The target is a nucleotidyl transferase domain-containing protein from an unclassified member of the Elusimicrobiota, and the sequence shown may be one domain of it. Everything below, structures and outcomes alike, is computed rather than measured in any assay.

Target sequence: MSKKINRKIKQYLKEINSLLPIKYAYVFGSYMNKHYDPLASDIDIAIFSNTINIKNRHDYTKMCIKSIFKYHLDIQPLLFNTRDLVATGNTFIEQEIKTRGHKIWG

The binder is a nanobody, a single antibody domain that grips mainly through three loops. Both chains are numbered sequentially as shown.

Starting binder sequence: EVQLVESGGGLVQAGGSLRLFCAASGFPVSSYIMAWLRQAPGKRREWVALIQRDGISVYADSVKDRFTISRDNAKNTVSLQMNSLKPEDTAIYFCARGISEDKALWGQGTQVTVSS

This is the structural model for those sequences.
Amino acid sequence: MSKKINRKIKQYLKEINSLLPIKYAYVFGSYMNKHYDPLASDIDIAIFSNTINIKNRHDYTKMCIKSIFKYHLDIQPLLFNTRDLVATGNTFIEQEIKTRGHKIWG
Amino acid sequence: EVQLVESGGGLVQAGGSLRLFCAASGFPVSSYIMAWLRQAPGKRREWVALIQRDGISVYADSVKDRFTISRDNAKNTVSLQMNSLKPEDTAIYFCARGISEDKALWGQGTQVTVSS
């Protein structure tokens, strides 16, 4: 992961954290599987927050998406309640985020 | 070869509507962030609308509630429905894959002119 890109992702997360408290965040997905600039791969970021629930997730997701423009990165934010990180039976979180992902916050 | 081709631009009176289309080839639009941007004469290029891979859409404040971005995965197209057009919406409109200055793929643009 480029030091410049890593720095921009952390700046982005600091901004989001001022609006939505972040417990943990992970970079995951195809970005983690490519070591050269494989044109236009999105940067998938899983954000875990105690604030997120089924009623507010959509609005917070839009907020996170609107914030990406100033960082000039193709960030795809996915928002979860922190309890989802320890919930059994969520194969996506276990495999794609916890096992294959990289923790960048918390 | 990856390519984006915009169409649907034209001359329209204020208060009117116009629908822009972006045909993508060489990649599936469903796999990327897709966006519309615009550039008015003498101005910097500005973002207009964005659709994420999961279909969530966001808009610049200046076009919110008037413009709608949508995606047709079967036709591999992205569209921008523009309603209640104002003279300040006059610009060249560009379809883009991604928003990264270094990595974004752009089309050639389509001119939209809104007369009072």

The site on the target combines a helix face (His58, Thr61, Lys62, Ile65, Lys66, Ile68, Phe69), strand residues (Asp44, Ile75, Gln76, Pro77) and two loops (Pro38 to Asp42, His72 to Asp74). It is greasy along the helix and acidic at Asp42, Asp44 and Asp74. In the starting model, the binder's Trp47, Leu50, Ile56, Val58 and Ile99 cover the helix side, Arg53 forms salt bridges with the target's Asp42 and Asp44, and Asp61 pairs with its Lys66.

The first variant has two mutations: tyrosine in place of Ile33 in the first loop, and histidine in place of Arg53 in the second. How does it compare with the starting design?

Result: The pair is predicted to be very harmful, so the start remains the best design so far. Ile33 rests against the target's Asp42 and Asp74, while Arg53 holds Asp42 and Asp44 and hydrogen-bonds to Gln76. With both replaced, the model no longer settles on a way to dock. Weaker positive charge at position 53 may contribute, but the two mutations cannot be separated.

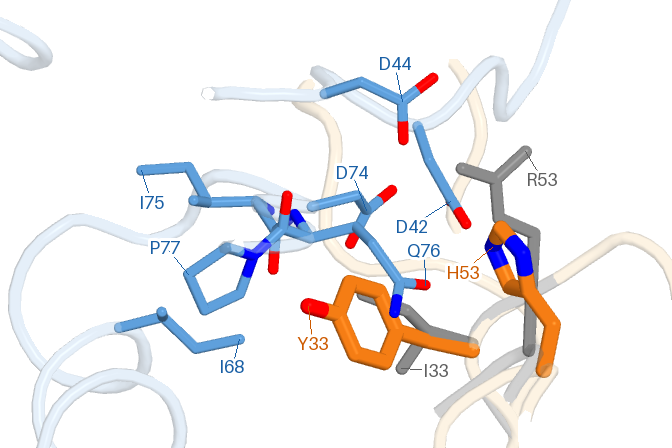
Tyrosine in place of Ile33 and histidine in place of Arg53, laid onto the earlier design's pose, with the old side chains gray, the new ones orange and target residues including Asp42, Asp44 and Asp74 blue. Here and below, any dashes link polar atoms that lie close in one sampled model; the text counts only contacts that most of the models share.

The next variant has a single mutation in the second loop, phenylalanine in place of Leu50. Does the site accept the larger ring?

Result: By the score it is far inferior, and the best design so far stands. Leu50 lies against the target's Phe69; with phenylalanine there, no reliable docking is predicted. The likely reason is size, since the ring is bulkier than leucine.

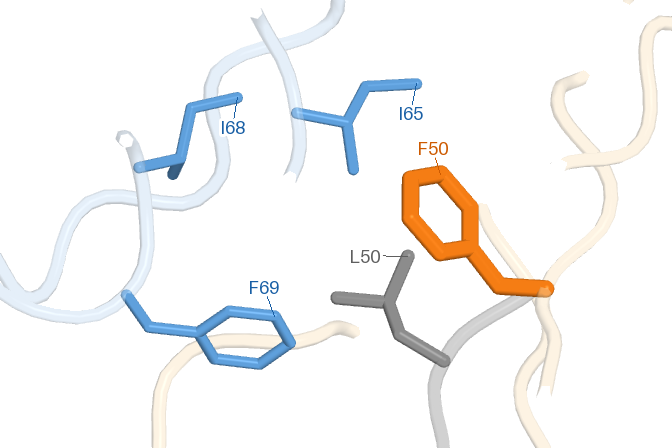
Phenylalanine in place of Leu50, near the target's Ile65, Ile68 and Phe69.

What if both positions become aromatic, with phenylalanine in place of Ile33 and tyrosine in place of Leu50?

Result: The predicted effect is strongly negative, and nothing is carried forward. Ile33's contacts with the target's Asp42 and Asp74 and Leu50's with Phe69 all disappear along with a dependable binding mode. Added bulk is a plausible cause, though the variant does not say which position matters more.

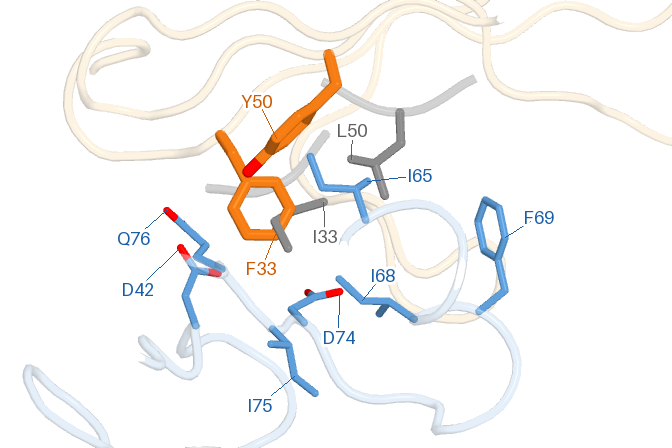
Phenylalanine in place of Ile33 and tyrosine in place of Leu50, near target residues including Asp42, Ile68, Phe69 and Asp74.

Now a charged residue: aspartate in place of Ile33, together with glycine in place of Ser100 in the third loop. How does this pair fare?

Result: Much worse than the best design so far, which is kept. Ile33 sits beside the target's Asp42 and Asp74, and Ser100 offers a backbone hydrogen bond to Asp74. The model loses its docking altogether. A negative charge beside two aspartates should repel, a likely contributor, but the glycine may also play a part.

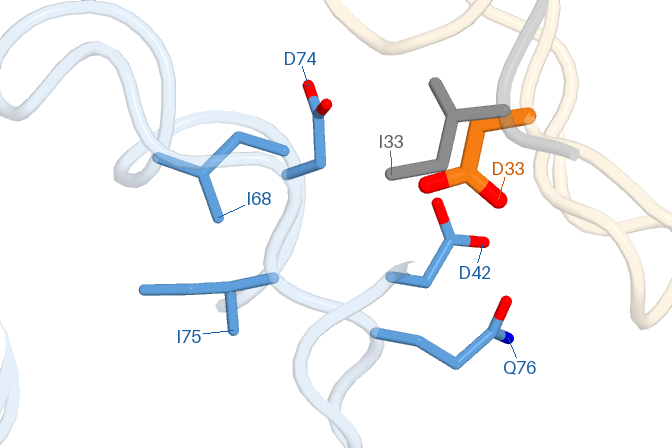
Aspartate in place of Ile33, laid onto the earlier design's pose, near the target's Asp42, Ile68, Asp74, Ile75 and Gln76.

Gln52, in the second loop, is next, with alanine in its place. What does trimming this side chain do?

Result: The mutation is predicted to be helpful, and it becomes part of the best design so far. Gln52 touches the target's Ile65 and Gln76 and hydrogen-bonds to the backbone of Ile75. Alanine keeps only the Ile65 contact, yet the binder's Lys103 now reaches Pro38. Small, nonpolar alanine may suit Ile65 better, though a lost hydrogen bond would not by itself predict a gain.

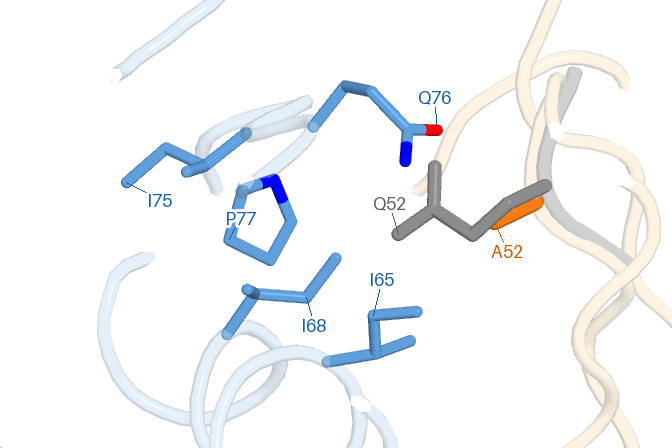
Alanine in place of Gln52, near the target's Ile65, Ile68, Ile75, Gln76 and Pro77.

The following variant pairs leucine in place of Ile56, in the second loop, with serine in place of Gly98, in the third. Are such modest changes tolerated?

Result: They are predicted to be very harmful, and the alanine-52 design stays in front. Leucine 56 keeps all of isoleucine's partners on the helix (His58, Thr61, Lys62, Ile65), and serine 98 even gains a hydrogen bond to the target's Asp74. The only listed loss is Ala52's contact with Ile65. The contacts do not account for so large a drop.

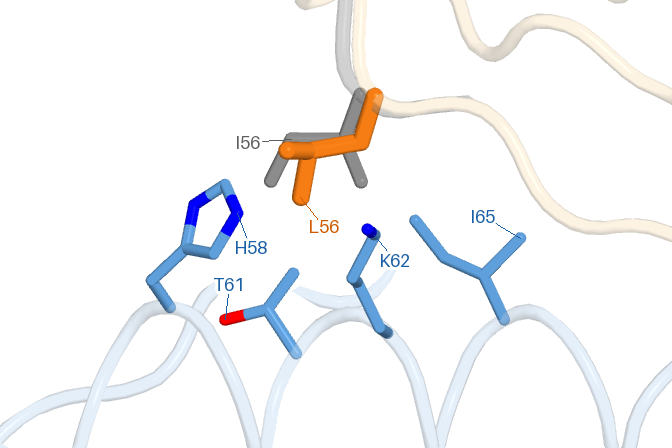
Leucine in place of Ile56, near the target's His58, Thr61, Lys62 and Ile65.

Back to position 33, this time with proline in place of Ile33 and nothing else changed. What happens?

Result: This variant is far inferior by the score and is not kept. Isoleucine's contacts with the target's Asp42 and Asp74 are gone, and the predicted docking falls apart. Proline is rigid and may disturb the loop's shape.

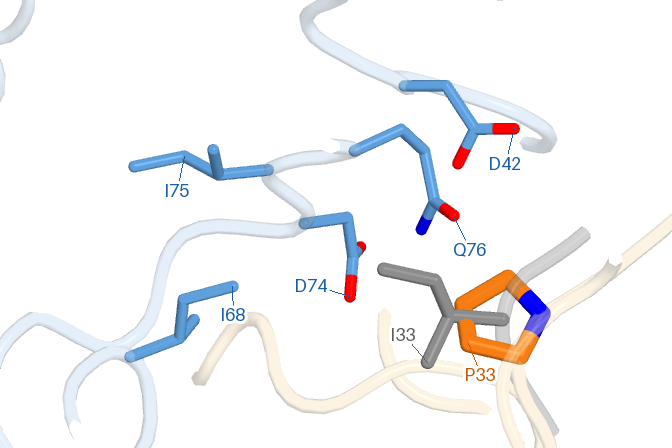
Proline in place of Ile33, near the target's Asp42, Ile68, Asp74, Ile75 and Gln76.

In the third loop, valine goes in place of Ile99 and arginine in place of Ser100. Is this pair better or worse than the best design so far?

Result: Better, by prediction, and both mutations are carried forward. Valine 99 still lines the pocket around the target's Ile68 and Leu73 and keeps its backbone hydrogen bond to Asp74. Ser100 only grazes the target; arginine there forms a salt bridge with Asp74 and hydrogen-bonds to the backbone of Pro38 and Leu39, while Lys103 lets go of Pro38. Opposite charges probably help, but the pair is tested only together.

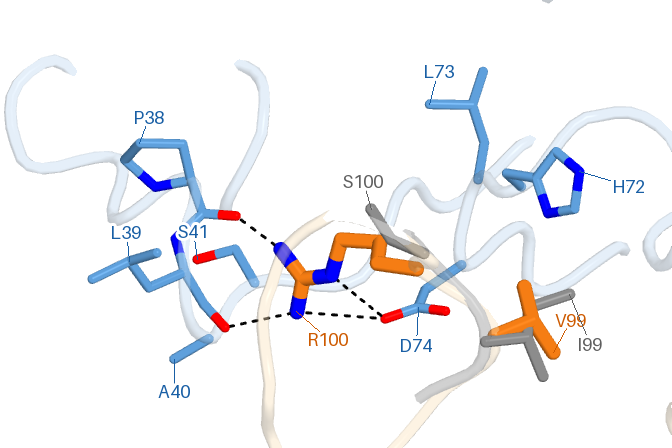
Valine in place of Ile99 and arginine in place of Ser100, near target residues including Pro38, Leu39, His72 and Asp74.

Two residues at the edge of the interface change next: arginine in place of Tyr59 and leucine in place of Arg97. Does the edge matter?

Result: Hardly, since the pair is predicted to be harmless; without a gain, it is not adopted. Position 59 just grazes the target's Lys66 before and after, and position 97 touches only the Leu39 area lightly. Side chains with so little contact have little to lose.

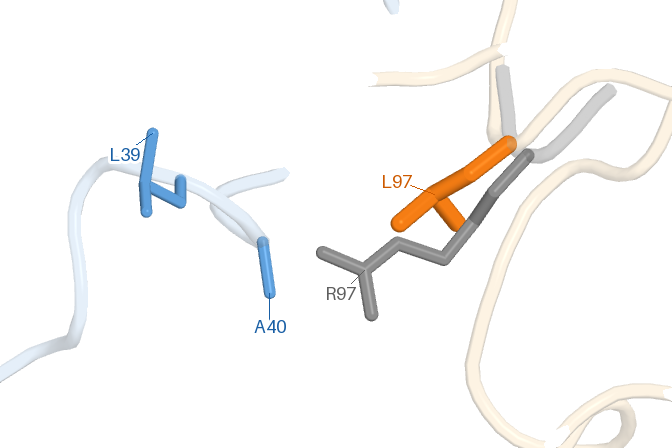
Leucine in place of Arg97, near the target's Leu39 and Ala40.

Asp54, in the second loop, now gives way to glutamine. Can the longer, uncharged side chain do the same job?

Result: The predicted effect is negative, so aspartate stays. Asp54 hydrogen-bonds to the target's Gln76; glutamine bonds to the backbone of Pro77 instead. Meanwhile the binder's Ile33 and Arg53 lose contact with Asp42, so a small shift at this corner may be the cost.

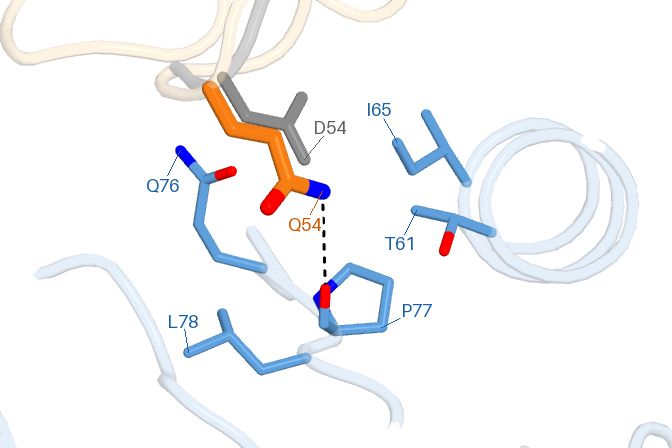
Glutamine in place of Asp54, near the target's Thr61, Ile65, Gln76, Pro77 and Leu78.

What if the third loop loses two positive charges, with serine in place of both Arg100 and Lys103?

Result: This is predicted to be very harmful, and the best design so far is unchanged. Arg100's salt bridge with the target's Asp74 and its bonds to Pro38 and Leu39 vanish, leaving a backbone hydrogen bond to Asp74. Position 103 still touches Leu39. Loss of charge near Asp74 fits the result, though both mutations share it.

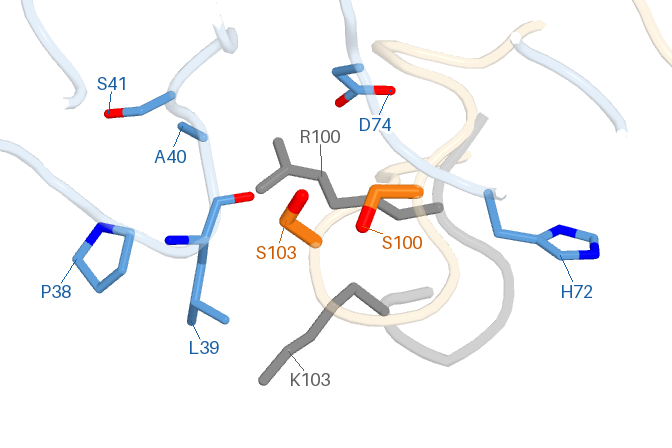
Serine in place of Arg100 and Lys103, near target residues including Pro38, Leu39 and Asp74.

Serine in place of Arg100 returns, now alongside phenylalanine in place of Leu50. How does this combination do?

Result: It is far inferior by the score and is dropped. Leu50's packing on the target's Ile68 and Phe69 and Arg100's grip on Asp74 are both lost, with no trustworthy docking left. Bulk at position 50 and missing charge at 100 are both plausible causes.

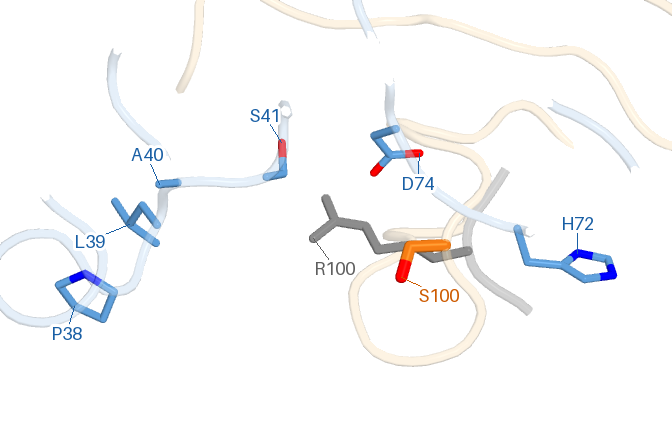
Serine in place of Arg100, near target residues including Pro38, Leu39 and Asp74.

Next come phenylalanine in place of Tyr32, in the first loop, and arginine in place of Ala104, in the third. What is their joint effect?

Result: Positive, according to the prediction, and both join the best design so far. Phenylalanine 32 keeps tyrosine's contact with the target's Ala40, and arginine 104 merely brushes Leu39. These contacts barely change, so they do not explain the gain.

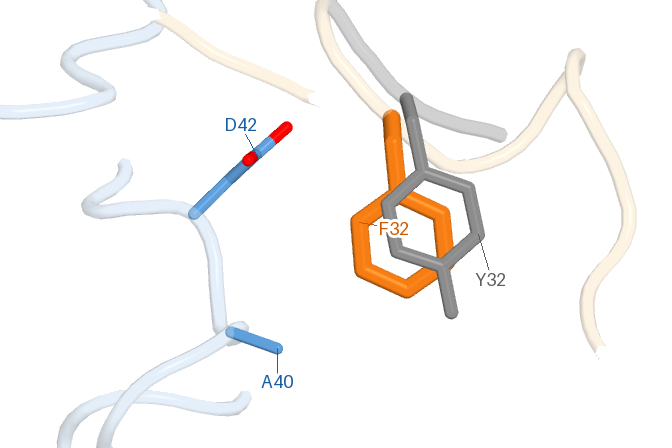
Phenylalanine in place of Tyr32, near the target's Ala40 and Asp42.

Glutamine in place of Asp54 is tried again in this new background. Is the answer the same as before?

Result: Not quite: here the mutation is predicted to be roughly neutral, and aspartate is retained. Glutamine finds no lasting partner on the target, and Arg53 loses its salt bridge with Asp42. New contacts, Ile33 with Gln76 and Leu105 with Leu39, may offset those losses.

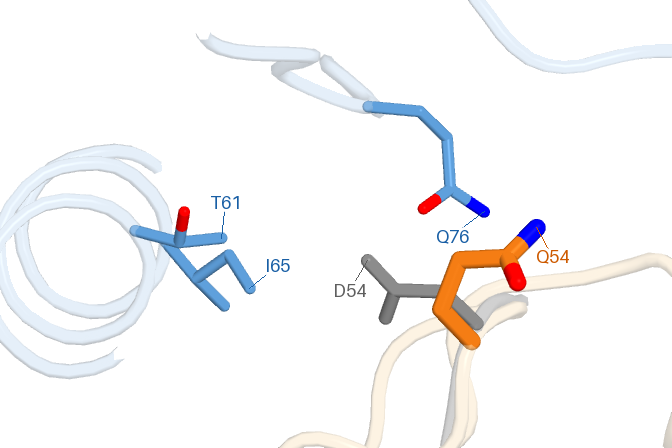
Glutamine in place of Asp54 in the newer background, near the target's Thr61, Ile65 and Gln76.

Can the arginine be moved along the third loop, with asparagine in place of Arg100 and arginine in place of Lys103?

Result: The swap is inferior by the score, and Arg100 stays. Arginine 103 takes over the salt bridge with the target's Asp74 and the bonds to the backbone of Pro38 and Leu39, but asparagine 100 scarcely touches anything and Val99 loses a backbone hydrogen bond to His72. The charge seems to work less well from position 103.

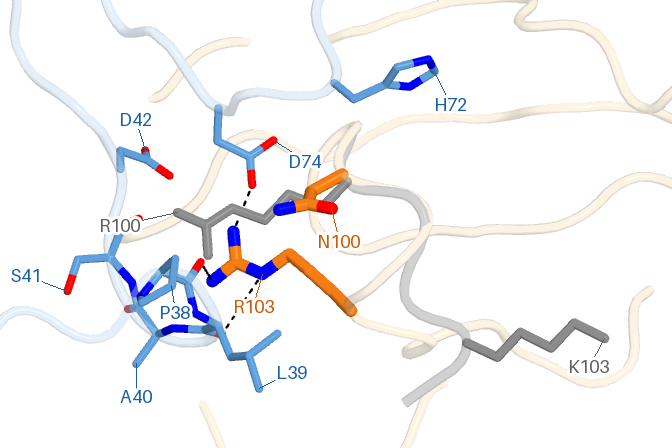
Asparagine in place of Arg100 and arginine in place of Lys103, near target residues including Pro38, Leu39, His72 and Asp74.

In the second loop, valine replaces Leu50 and leucine replaces Tyr59. What does this do?

Result: The pair is predicted to be helpful, and both mutations are carried forward. Valine 50 rests on the target's Phe69 instead of Ile68, which Ile33 now covers; Leu105 also meets Leu39. Leucine 59 has no stable contact. A smaller side chain at 50 may let its neighbors sit closer, but the pair is not separated.

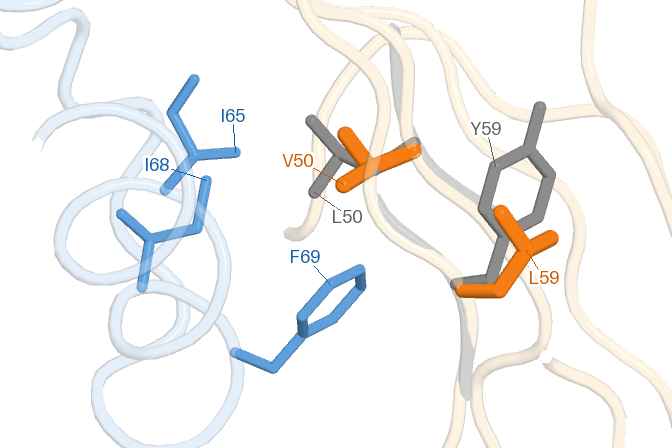
Valine in place of Leu50 and leucine in place of Tyr59, near the target's Ile65, Ile68 and Phe69.

Finally, glutamine goes in place of Ser31 and isoleucine in place of Leu105. Does the design absorb them?

Result: No; the predicted effect is strongly negative, and neither is kept. Position 31 grazes the target's Asp42 either way, but isoleucine 105 loses leucine's contact with Leu39. Arg100 also loses its salt bridge with Asp74, and Glu101 its hydrogen bond to His72. Which mutation sets this off is unclear.

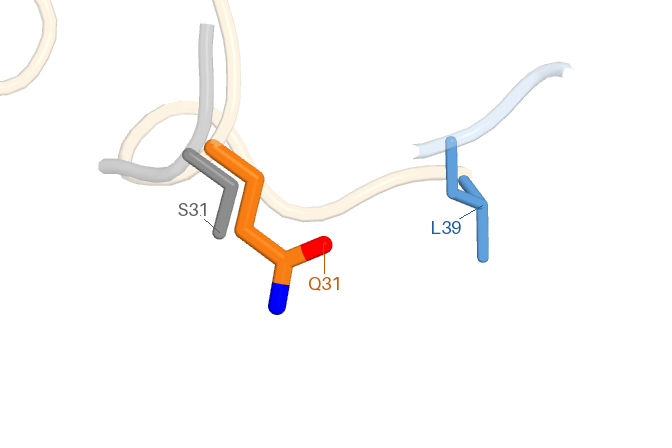
Glutamine in place of Ser31, near the target's Leu39.

The overall best is therefore the design carrying valine 50 and leucine 59, together with phenylalanine 32, alanine 52, valine 99, arginine 100 and arginine 104. It is predicted to be far superior to the start.

Final binder sequence: EVQLVESGGGLVQAGGSLRLFCAASGFPVSSFIMAWLRQAPGKRREWVAVIARDGISVLADSVKDRFTISRDNAKNTVSLQMNSLKPEDTAIYFCARGVREDKRLWGQGTQVTVSS

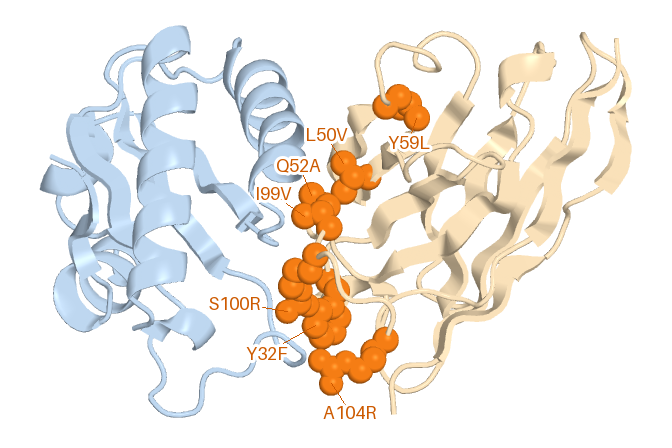
The whole final complex, with the target pale blue, the binder pale orange and the side chains that differ from the start shown as orange spheres.

What does this target want from a binder? The predictions favor compact, greasy side chains against the helix and its neighbors: isoleucine at 33, valine at 50, alanine at 52 and valine at 99. At 33, every replacement tried does badly, though only proline is tested alone. At 50, phenylalanine fails even alone, so aromatic bulk is best avoided there. Isoleucine at 56 and leucine at 105 look worth keeping, but their replacements are tested only in pairs.

The acidic side of the site favors positive charge. Arginine at 100 suits the target's Asp74, and every variant that removes it scores worse, always with another mutation present. Arg53 faces Asp42 and Asp44 and is sensibly kept, although it is never tested alone. Aspartate at 54 can become glutamine at a cost that depends on the background. Edge positions such as 59 and 97 tolerate change. Above all, a new hydrogen bond is no guarantee of a better prediction, and a lost one is not always a setback.